The starting design, an 81-residue helical minibinder, lay with its second and third helices across the strands of an outer membrane beta-barrel protein from an unclassified Limnohabitans.

Target: MKTISRLLASLVLVATAGVASAQGKAPAHTDYYAEAGLLGLRLKGDQGSDTPKLGRFIVGKEINRTLSVEGMAALTLKKADGTSADVLGVFVKPKMALAKDVDGFIRVGAATTSANGNGEQGLMTRMAYGFGVETQLTKDIYGQVDYMQYAKSGSESVRGFTLSVGTRF

Starting design: DDEREEKIKARFEKAVEAVKKKKEEAADDDDDDEEDEEKVRVLAFSLFSEIFFDFFIDDGDFDEDYVELFTEYFIRLQLLA

Predicted starting complex, target first:
């Protein structure tokens, strides 16, 4: 799968370069964040489903108090019956306060999902979306739970539930 | 499965009681209010994370039917803290 690896590397490089270019004059306050999580993914199809486990990583930039843009990569940590999946995506993340130190959010964008298993390979790029809750744990660290649909096409779907921690720079 | 759901709820209710107890202990200590608040929030997140890992990561099968339940308890634990 050289093509998928090249696509993943290129997307990360483009996202990183875009962030660096946007910081041409380094601001005194950074609006960037990085997040890592454990993702339970369900790959559903006509023949049933598989539930691989992924590590998910997000880097993002707050555009304003209620809106961020994000790049995401999720990689298989544990296969399900020999099936693995990887996800690469870009998103916008609107959020709103639910309570002190607790925000609700939605995430909307596009994601490419690669699924491999049992001698078969699949690649699907679709609109992706989800919702979640984010909470400030310390002054520098937040926690998050979210549920996302990464792809849907007919009877096939890719959904997952993720628990994450993140930090702001 | 009603039996599995009741086991999950029981684990979450134990976590809720632990957070309540920790918060009561913090309320009795006026000297370290900011550090105590962080300790309660971190405890709540840790207890949720343990249950999440056991049922969504380690258990082998992901069951979407529990997403709402876990989300509700996440919010409840964080609002307690």
């Amino acid at each position: 799968m050289k093509t998928i690896s090249r696509l993943l590397a290129s997307l990360v490089l483009v996202a990183t370069a875009g962030v660096a270019s946007a910081q041409g004059k380094a601001p005194a306050h950074t609006d960037y964040y990085a997040e890592a999580g454990l993702l339970g993914l369900r790959l559903k199809g006509d023949q049933g489903s598989d539930t691989p486990k992924l590590g998910r990583f997000i880097v993002g930039k707050e555009i304003n108090r209620t809106l961020s843009v994000e790049g995401m990569a999720a990689l298989t940590l544990k296969k399900a019956d020999g099936t693995s999946a990887d996800v690469l995506g870009v998103f916008v993340k609107p959020k709103m306060a639910l309570a002190k130190d607790v925000d609700g959010f939605i995430r909307v964008g596009a994601a490419t999902t690669s699924a491999n298993g049992n001698g078969e390979q699949g690649l699907m790029t679709r609109m992706a979306y989800g919702f979640g809750v984010e909470t400030q744990l310390t002054k520098d660290i937040y926690g998050q739970v979210d549920y996302m649909q990464y792809a849907k096409s007919g009877s096939e779907s890719v959904r997952g539930f993720t628990l994450s921690v993140g930090t702001r720079f | 499965d009603d039996e599995r759901e009741e086991k999950i709820k029981a684990r979450f209710e134990k976590a809720v009681e632990a957070v309540k107890k920790k918060k009561e202990e913090a309320a009795d200590d006026d000297d370290d209010d900011e550090e105590d608040e962080e300790k309660v929030r971190v405890l709540a997140f840790s207890l949720f994370s343990e249950i999440f890992f056991d049922f969504f990561i380690d258990d082998g099968d992901f069951d979407e039917d529990y997403v709402e339940l876990f989300t509700e308890y996440f919010i409840r634990l964080q609002l307690l803290a």

All structures and changes in binding described here were predictions, not measurements. Residues belong to the binder unless assigned to the target.

On helix 2, F45, F48 and F52 covered a hydrophobic surface that included target L137, V145, F161 and L163. Helix 3 set V67 and F70 against target F161, and F74 against target V133 and V145. At the margins, R41 hydrogen-bonded to the target backbone and E64 formed a salt bridge with target R159.

The first trial, V42I/F52I/D63Q, came out far behind the start in the prediction. F52 had rested on target F161, T162 and L163, and the smaller, branched isoleucine may have covered them poorly, although the variant could not be placed reliably.

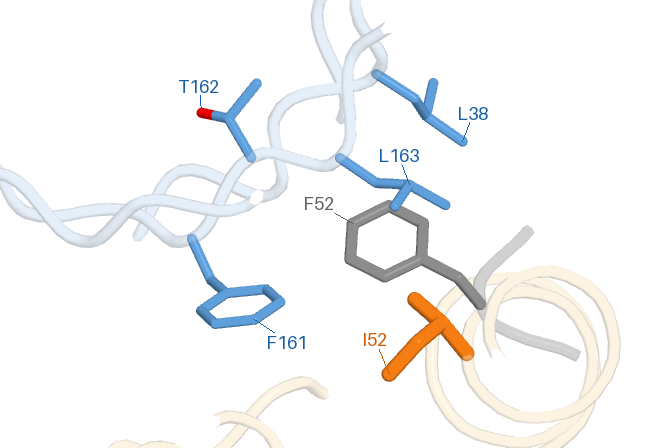
F52I near target L38, F161 and L163, with the old side chain gray, the new one orange and target residues blue. Each close-up shows one of several predicted models, with close polar atoms joined by dashes; the text goes by what most predictions agree on, which may be fewer bonds.

For F45L/D61Y/F70W/F74A, the predicted effect was strongly negative. No dependable pose emerged, but removing the rings that had lain on target L137 and V133 plausibly left much of the hydrophobic surface uncovered.

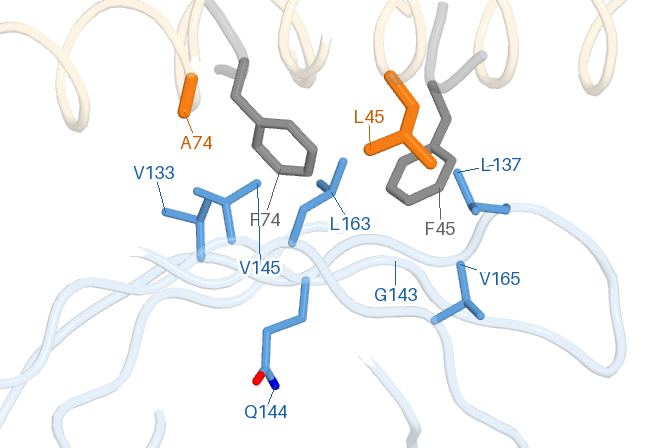
F45L and F74A with target V133, L137, V145 and L163.

F52L/F56S/E64Y/V67I was predicted to destabilize the complex severely. The swaps altered side chains surrounding target F161 and removed the charge paired with target R159, leaving the new arrangement uncertain.

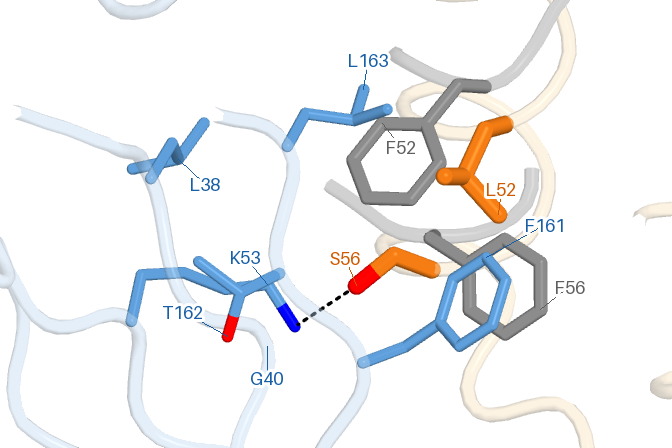
F52L and F56S beside target K53, F161 and L163.

With F56K/Q78W/L79I, the design fell far behind in the prediction. Its pose was unreliable, but lysine brought charge where F56 had met target F161, and tryptophan added bulk where Q78 had hydrogen-bonded to target T135.

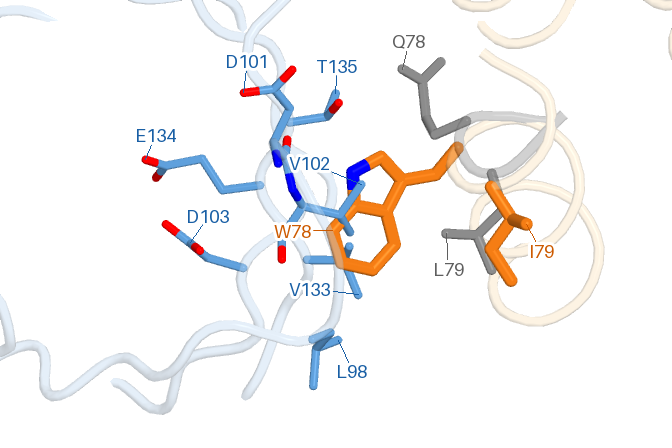
Q78W and L79I, laid onto the earlier pose, near target V102 and T135.

E38V/R41K/F52P/F70Y had a large negative predicted effect. The new contacts could not be established. Proline may have distorted helix 2, and lysine may not have reproduced arginine's hydrogen bonds to the backbone of target Q136 and L137.

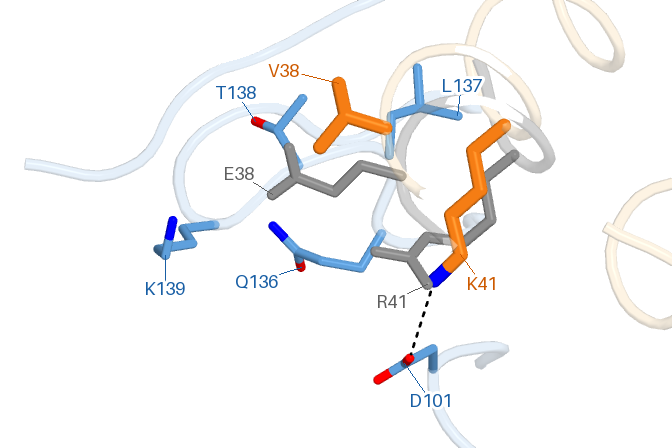
R41K and E38V beside target Q136, L137 and T138.

K9E/D58E/V67A/T71I came out behind in the prediction. A67 still met target Y147 and F161, and I71 reached target F131 and F161. Elsewhere, F52 gained contact with target L38 while I57 lost it, and such mixed changes offered no clear explanation.

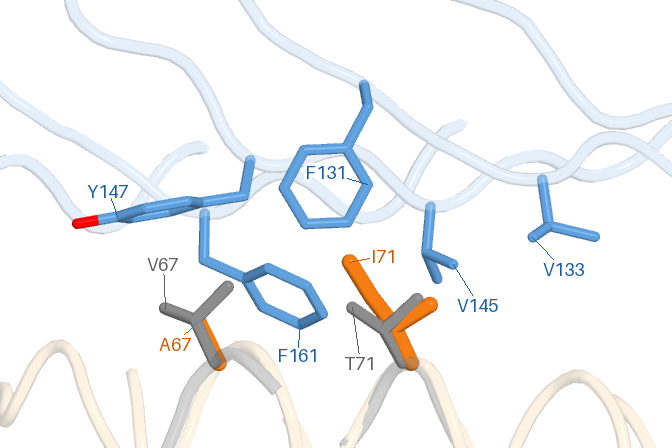
T71I and V67A near target F131, Y147 and F161, with the old binder laid onto the new pose.

D31E/F53Y/Q78M was predicted to stabilize the complex. M78 stayed against target T135 without glutamine's hydrogen bond, suggesting that a flexible nonpolar side chain suited this edge of the hydrophobic surface. Y53 remained on target L38, E31 made no lasting contact, and E38 gained a hydrogen bond to the backbone of target K139. No swap could be credited alone, and all three were carried forward in the best design so far.

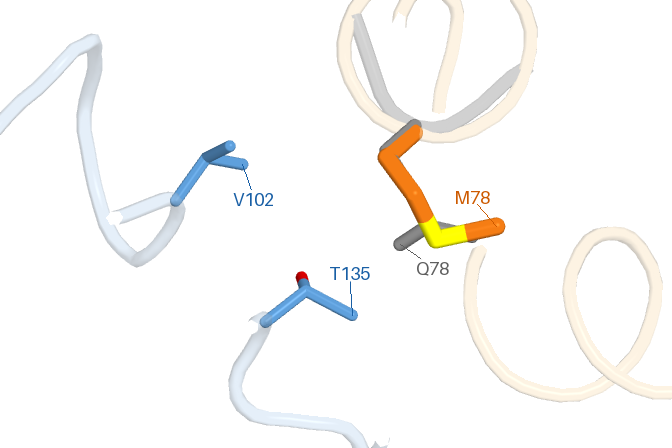
Q78M near target V102 and T135, with the old binder laid onto the new pose.

Against that design, V42L/F52Y/D58E came out about level in the prediction. Y52 kept the old ring contacts and added hydrogen bonds to the backbone of target L38 and F161, while L42 settled against target T138. The extra contacts brought no evident net gain, and the swaps were not kept.

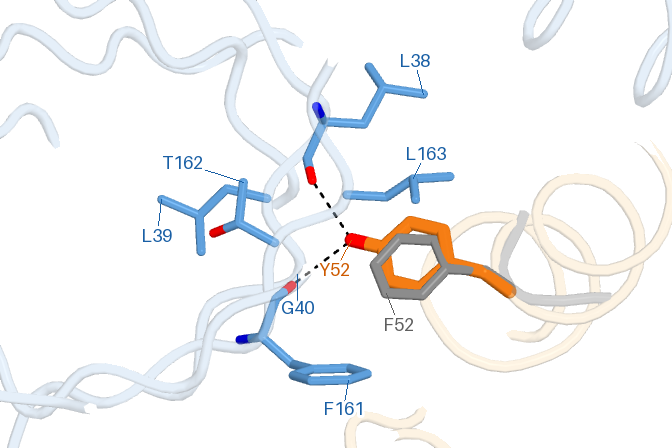
F52Y among target L38, F161, T162 and L163.

The predicted effect of E38S/D54N/F74N/L79Y was strongly negative. No pose could be trusted, but small, polar asparagine was probably a poor substitute for F74 over target V133 and V145.

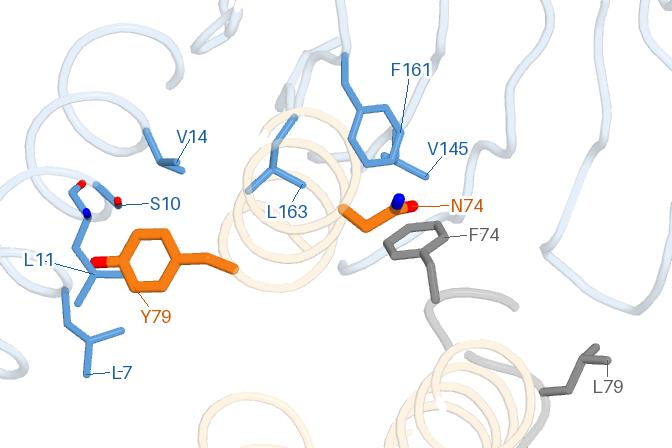
F74N and L79Y, laid onto the earlier pose, with target L7, L11, V145 and F161.

E50S/F52A/Y66Q finished far behind in the prediction. Positions 50 and 66 had no steady target contact before or after, whereas A52 lost target F161 and T162 and only grazed target L163. The missing ring was the likeliest cause.

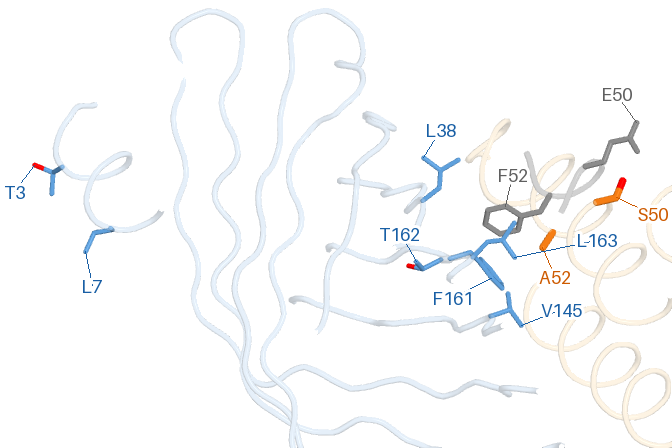
F52A and E50S with target L38, F161, T162 and L163.

F52K/V67A/F74Y was predicted to destabilize the complex greatly. K52 lay on target F161 and L163, probably a costly setting for a charge, and A67 lost target F161. Y74 added hydrogen bonds to target T135 and the backbone of target G143 without rescuing the combination.

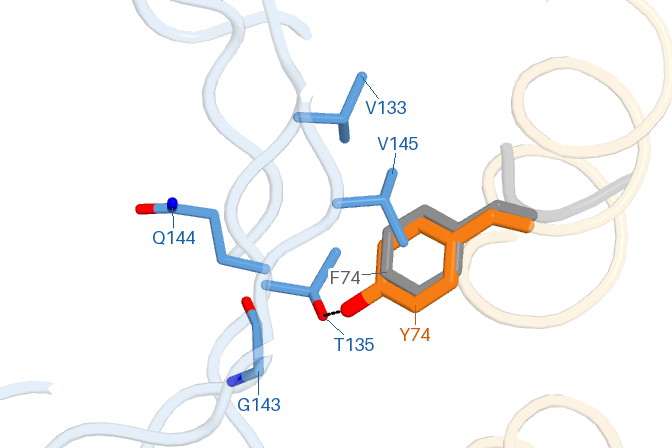
F74Y beside target V133, T135, G143 and V145.

For S49A/F52V/D58K/Y66I, the predicted effect was large and negative. The binder shifted, V52 met target V145 instead of the strand carrying target F161, and E38 lost target T138 and K139. Valine may have been too short to hold the original placement.

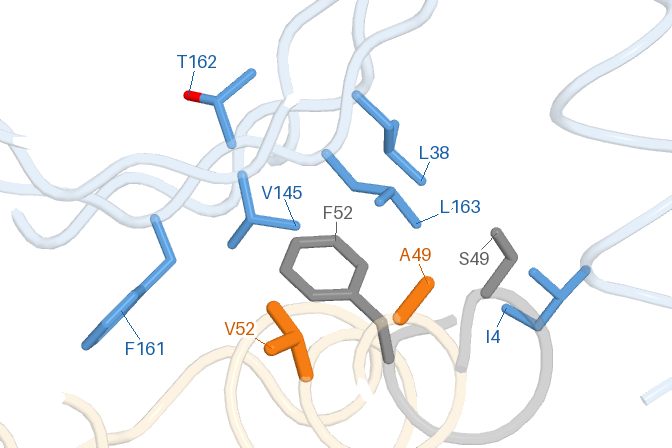
F52V and S49A near target V145, F161 and L163.

F52Y/F56V/D58E/T71I came out ahead in the prediction. Y52 again hydrogen-bonded to the backbone of target L38 and F161. The smaller V56 preserved both the contact with target F161 and the backbone hydrogen bond to target K53, while E58 made no steady contact. I71 lay against target F131 and F161, a nonpolar pairing where threonine had only brushed the latter. Because F52Y and D58E had appeared in a level trial and T71I in a losing one, the gain may have depended on F56V or on the combination. All four swaps entered the best design so far.

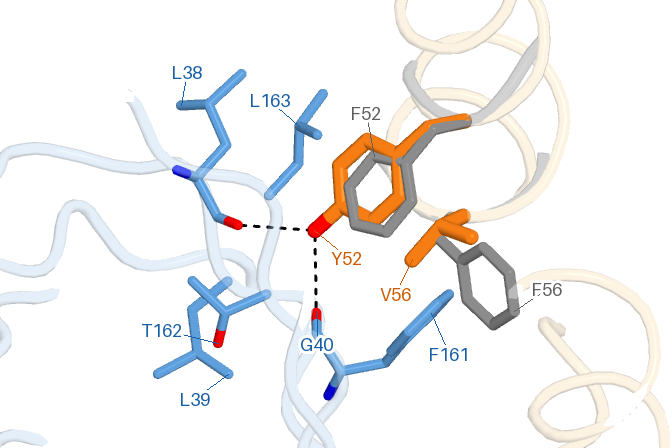
F52Y and F56V with target L38, G40, F161 and L163.

On this background, E38Q/S49P/Y52E/F74Y had a strongly negative predicted effect. The binder could not be positioned with confidence. Proline probably disturbed helix 2, and glutamate replaced the ring at position 52 with a charge.

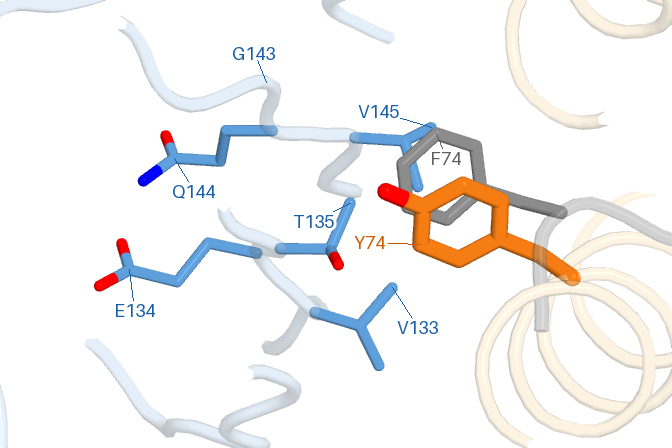
F74Y near target V133, T135 and V145.

Y52E/Y53I/F74Y/L79Y fell far behind in the prediction. E52 remained on target F161 and L163 but lost tyrosine's hydrogen bonds, and Y79 gave up target V102, although Y74 bonded to target T135. As with lysine, a charge at position 52 seemed ill suited to its nonpolar surroundings.

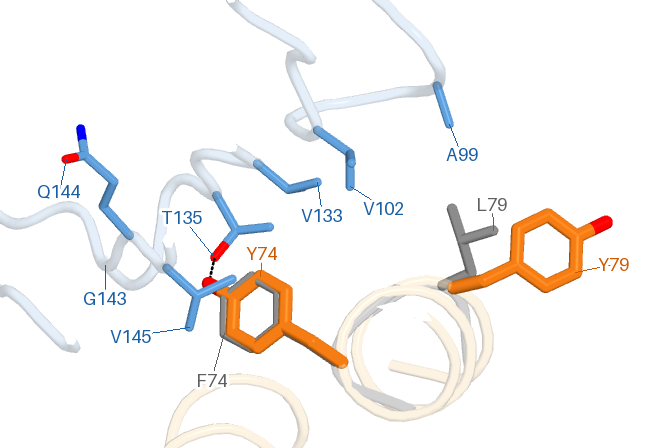
F74Y and L79Y with target V102, V133, T135 and V145.

F45M/E64W/V67M was predicted to destabilize the complex substantially. M45 kept target L137 and L163 but lost target G143 and V165, and W64 left target R42 and R159 for target Y147. Reduced coverage and the loss of an acid beside these arginines may have outweighed M67's new contact with target F131.

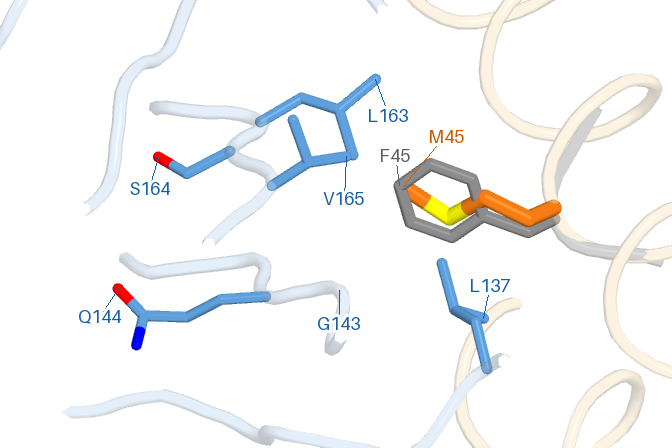
F45M among target L137, G143, L163 and V165.

The prediction put R41Y/S49A/V67Y/F74L far behind. Y41 lost arginine's hydrogen bonds to target T135 and Q136, L74 no longer reached target T135, and E64 slipped off target R42 and R159. Any of these losses could have contributed, even though Y67 gained target F131.

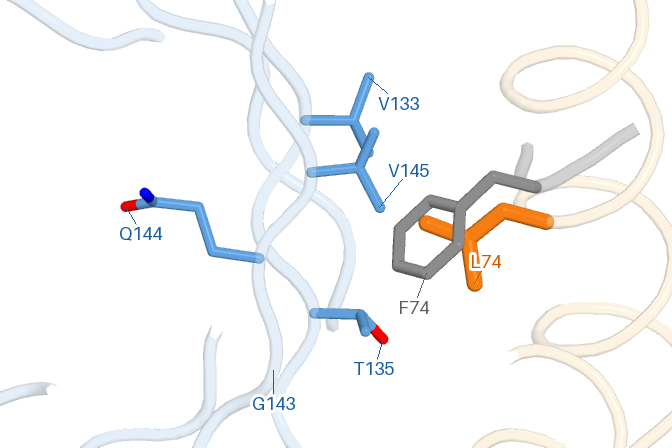
F74L beside target V133, T135 and V145.

F45L/Y52F/D63G/E64M had a negative predicted effect. L45 retained only target L137, F52 lost target L38 and tyrosine's hydrogen bonds, and M64 lost target R159. This was consistent with a useful hydroxyl at position 52 but did not isolate it.

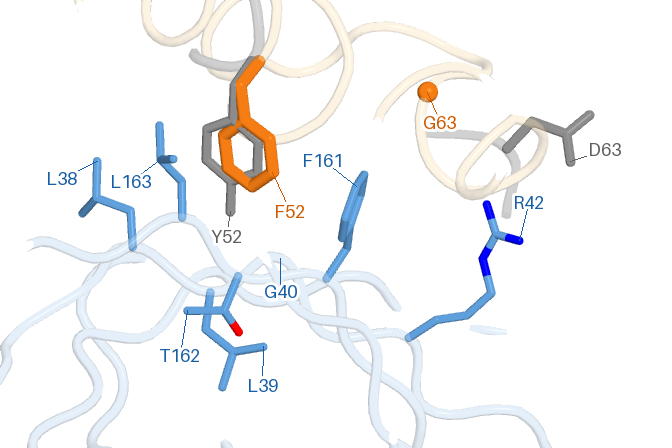
Y52F and D63G with target L38, R42, F161 and L163.

The best design overall, ahead of the start in the prediction and with a confidently modelled interface, carried D31E/F52Y/F53Y/F56V/D58E/T71I/Q78M.

Final design: DDEREEKIKARFEKAVEAVKKKKEEAADDDEDDEEDEEKVRVLAFSLFSEIYYDFVIEDGDFDEDYVELFIEYFIRLMLLA

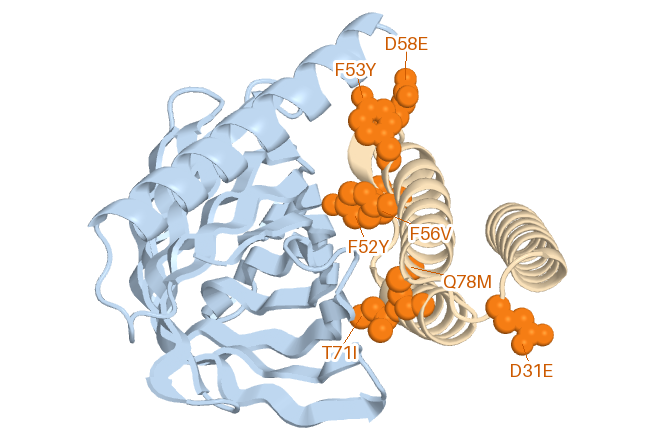
The final complex, with the target pale blue, the binder pale orange and side chains that differ from the start as orange spheres.

Against this target, the predictions favored a broad hydrophobic face built around aromatic rings: phenylalanine at 45 over target L137 and V165, tyrosine or phenylalanine at 52 over target F161 and L163, and phenylalanine at 74 over target V133 and V145. F48 and F70 completed that face, and nonpolar V56, I71 and M78 were accommodated around it. The favored polar contacts included Y52 and R41 reaching the target backbone and acidic E64 lying beside target R42 and R159.

The predictions disfavored designs with aliphatic or charged residues at 52, replacements for F45, F74, R41 or E64, or proline in helix 2, although these swaps always came in groups. An added contact or hydrogen bond did not ensure a predicted gain, and the designs that came out ahead kept the rings at 45, 52 and 74 while adjusting the side chains around them.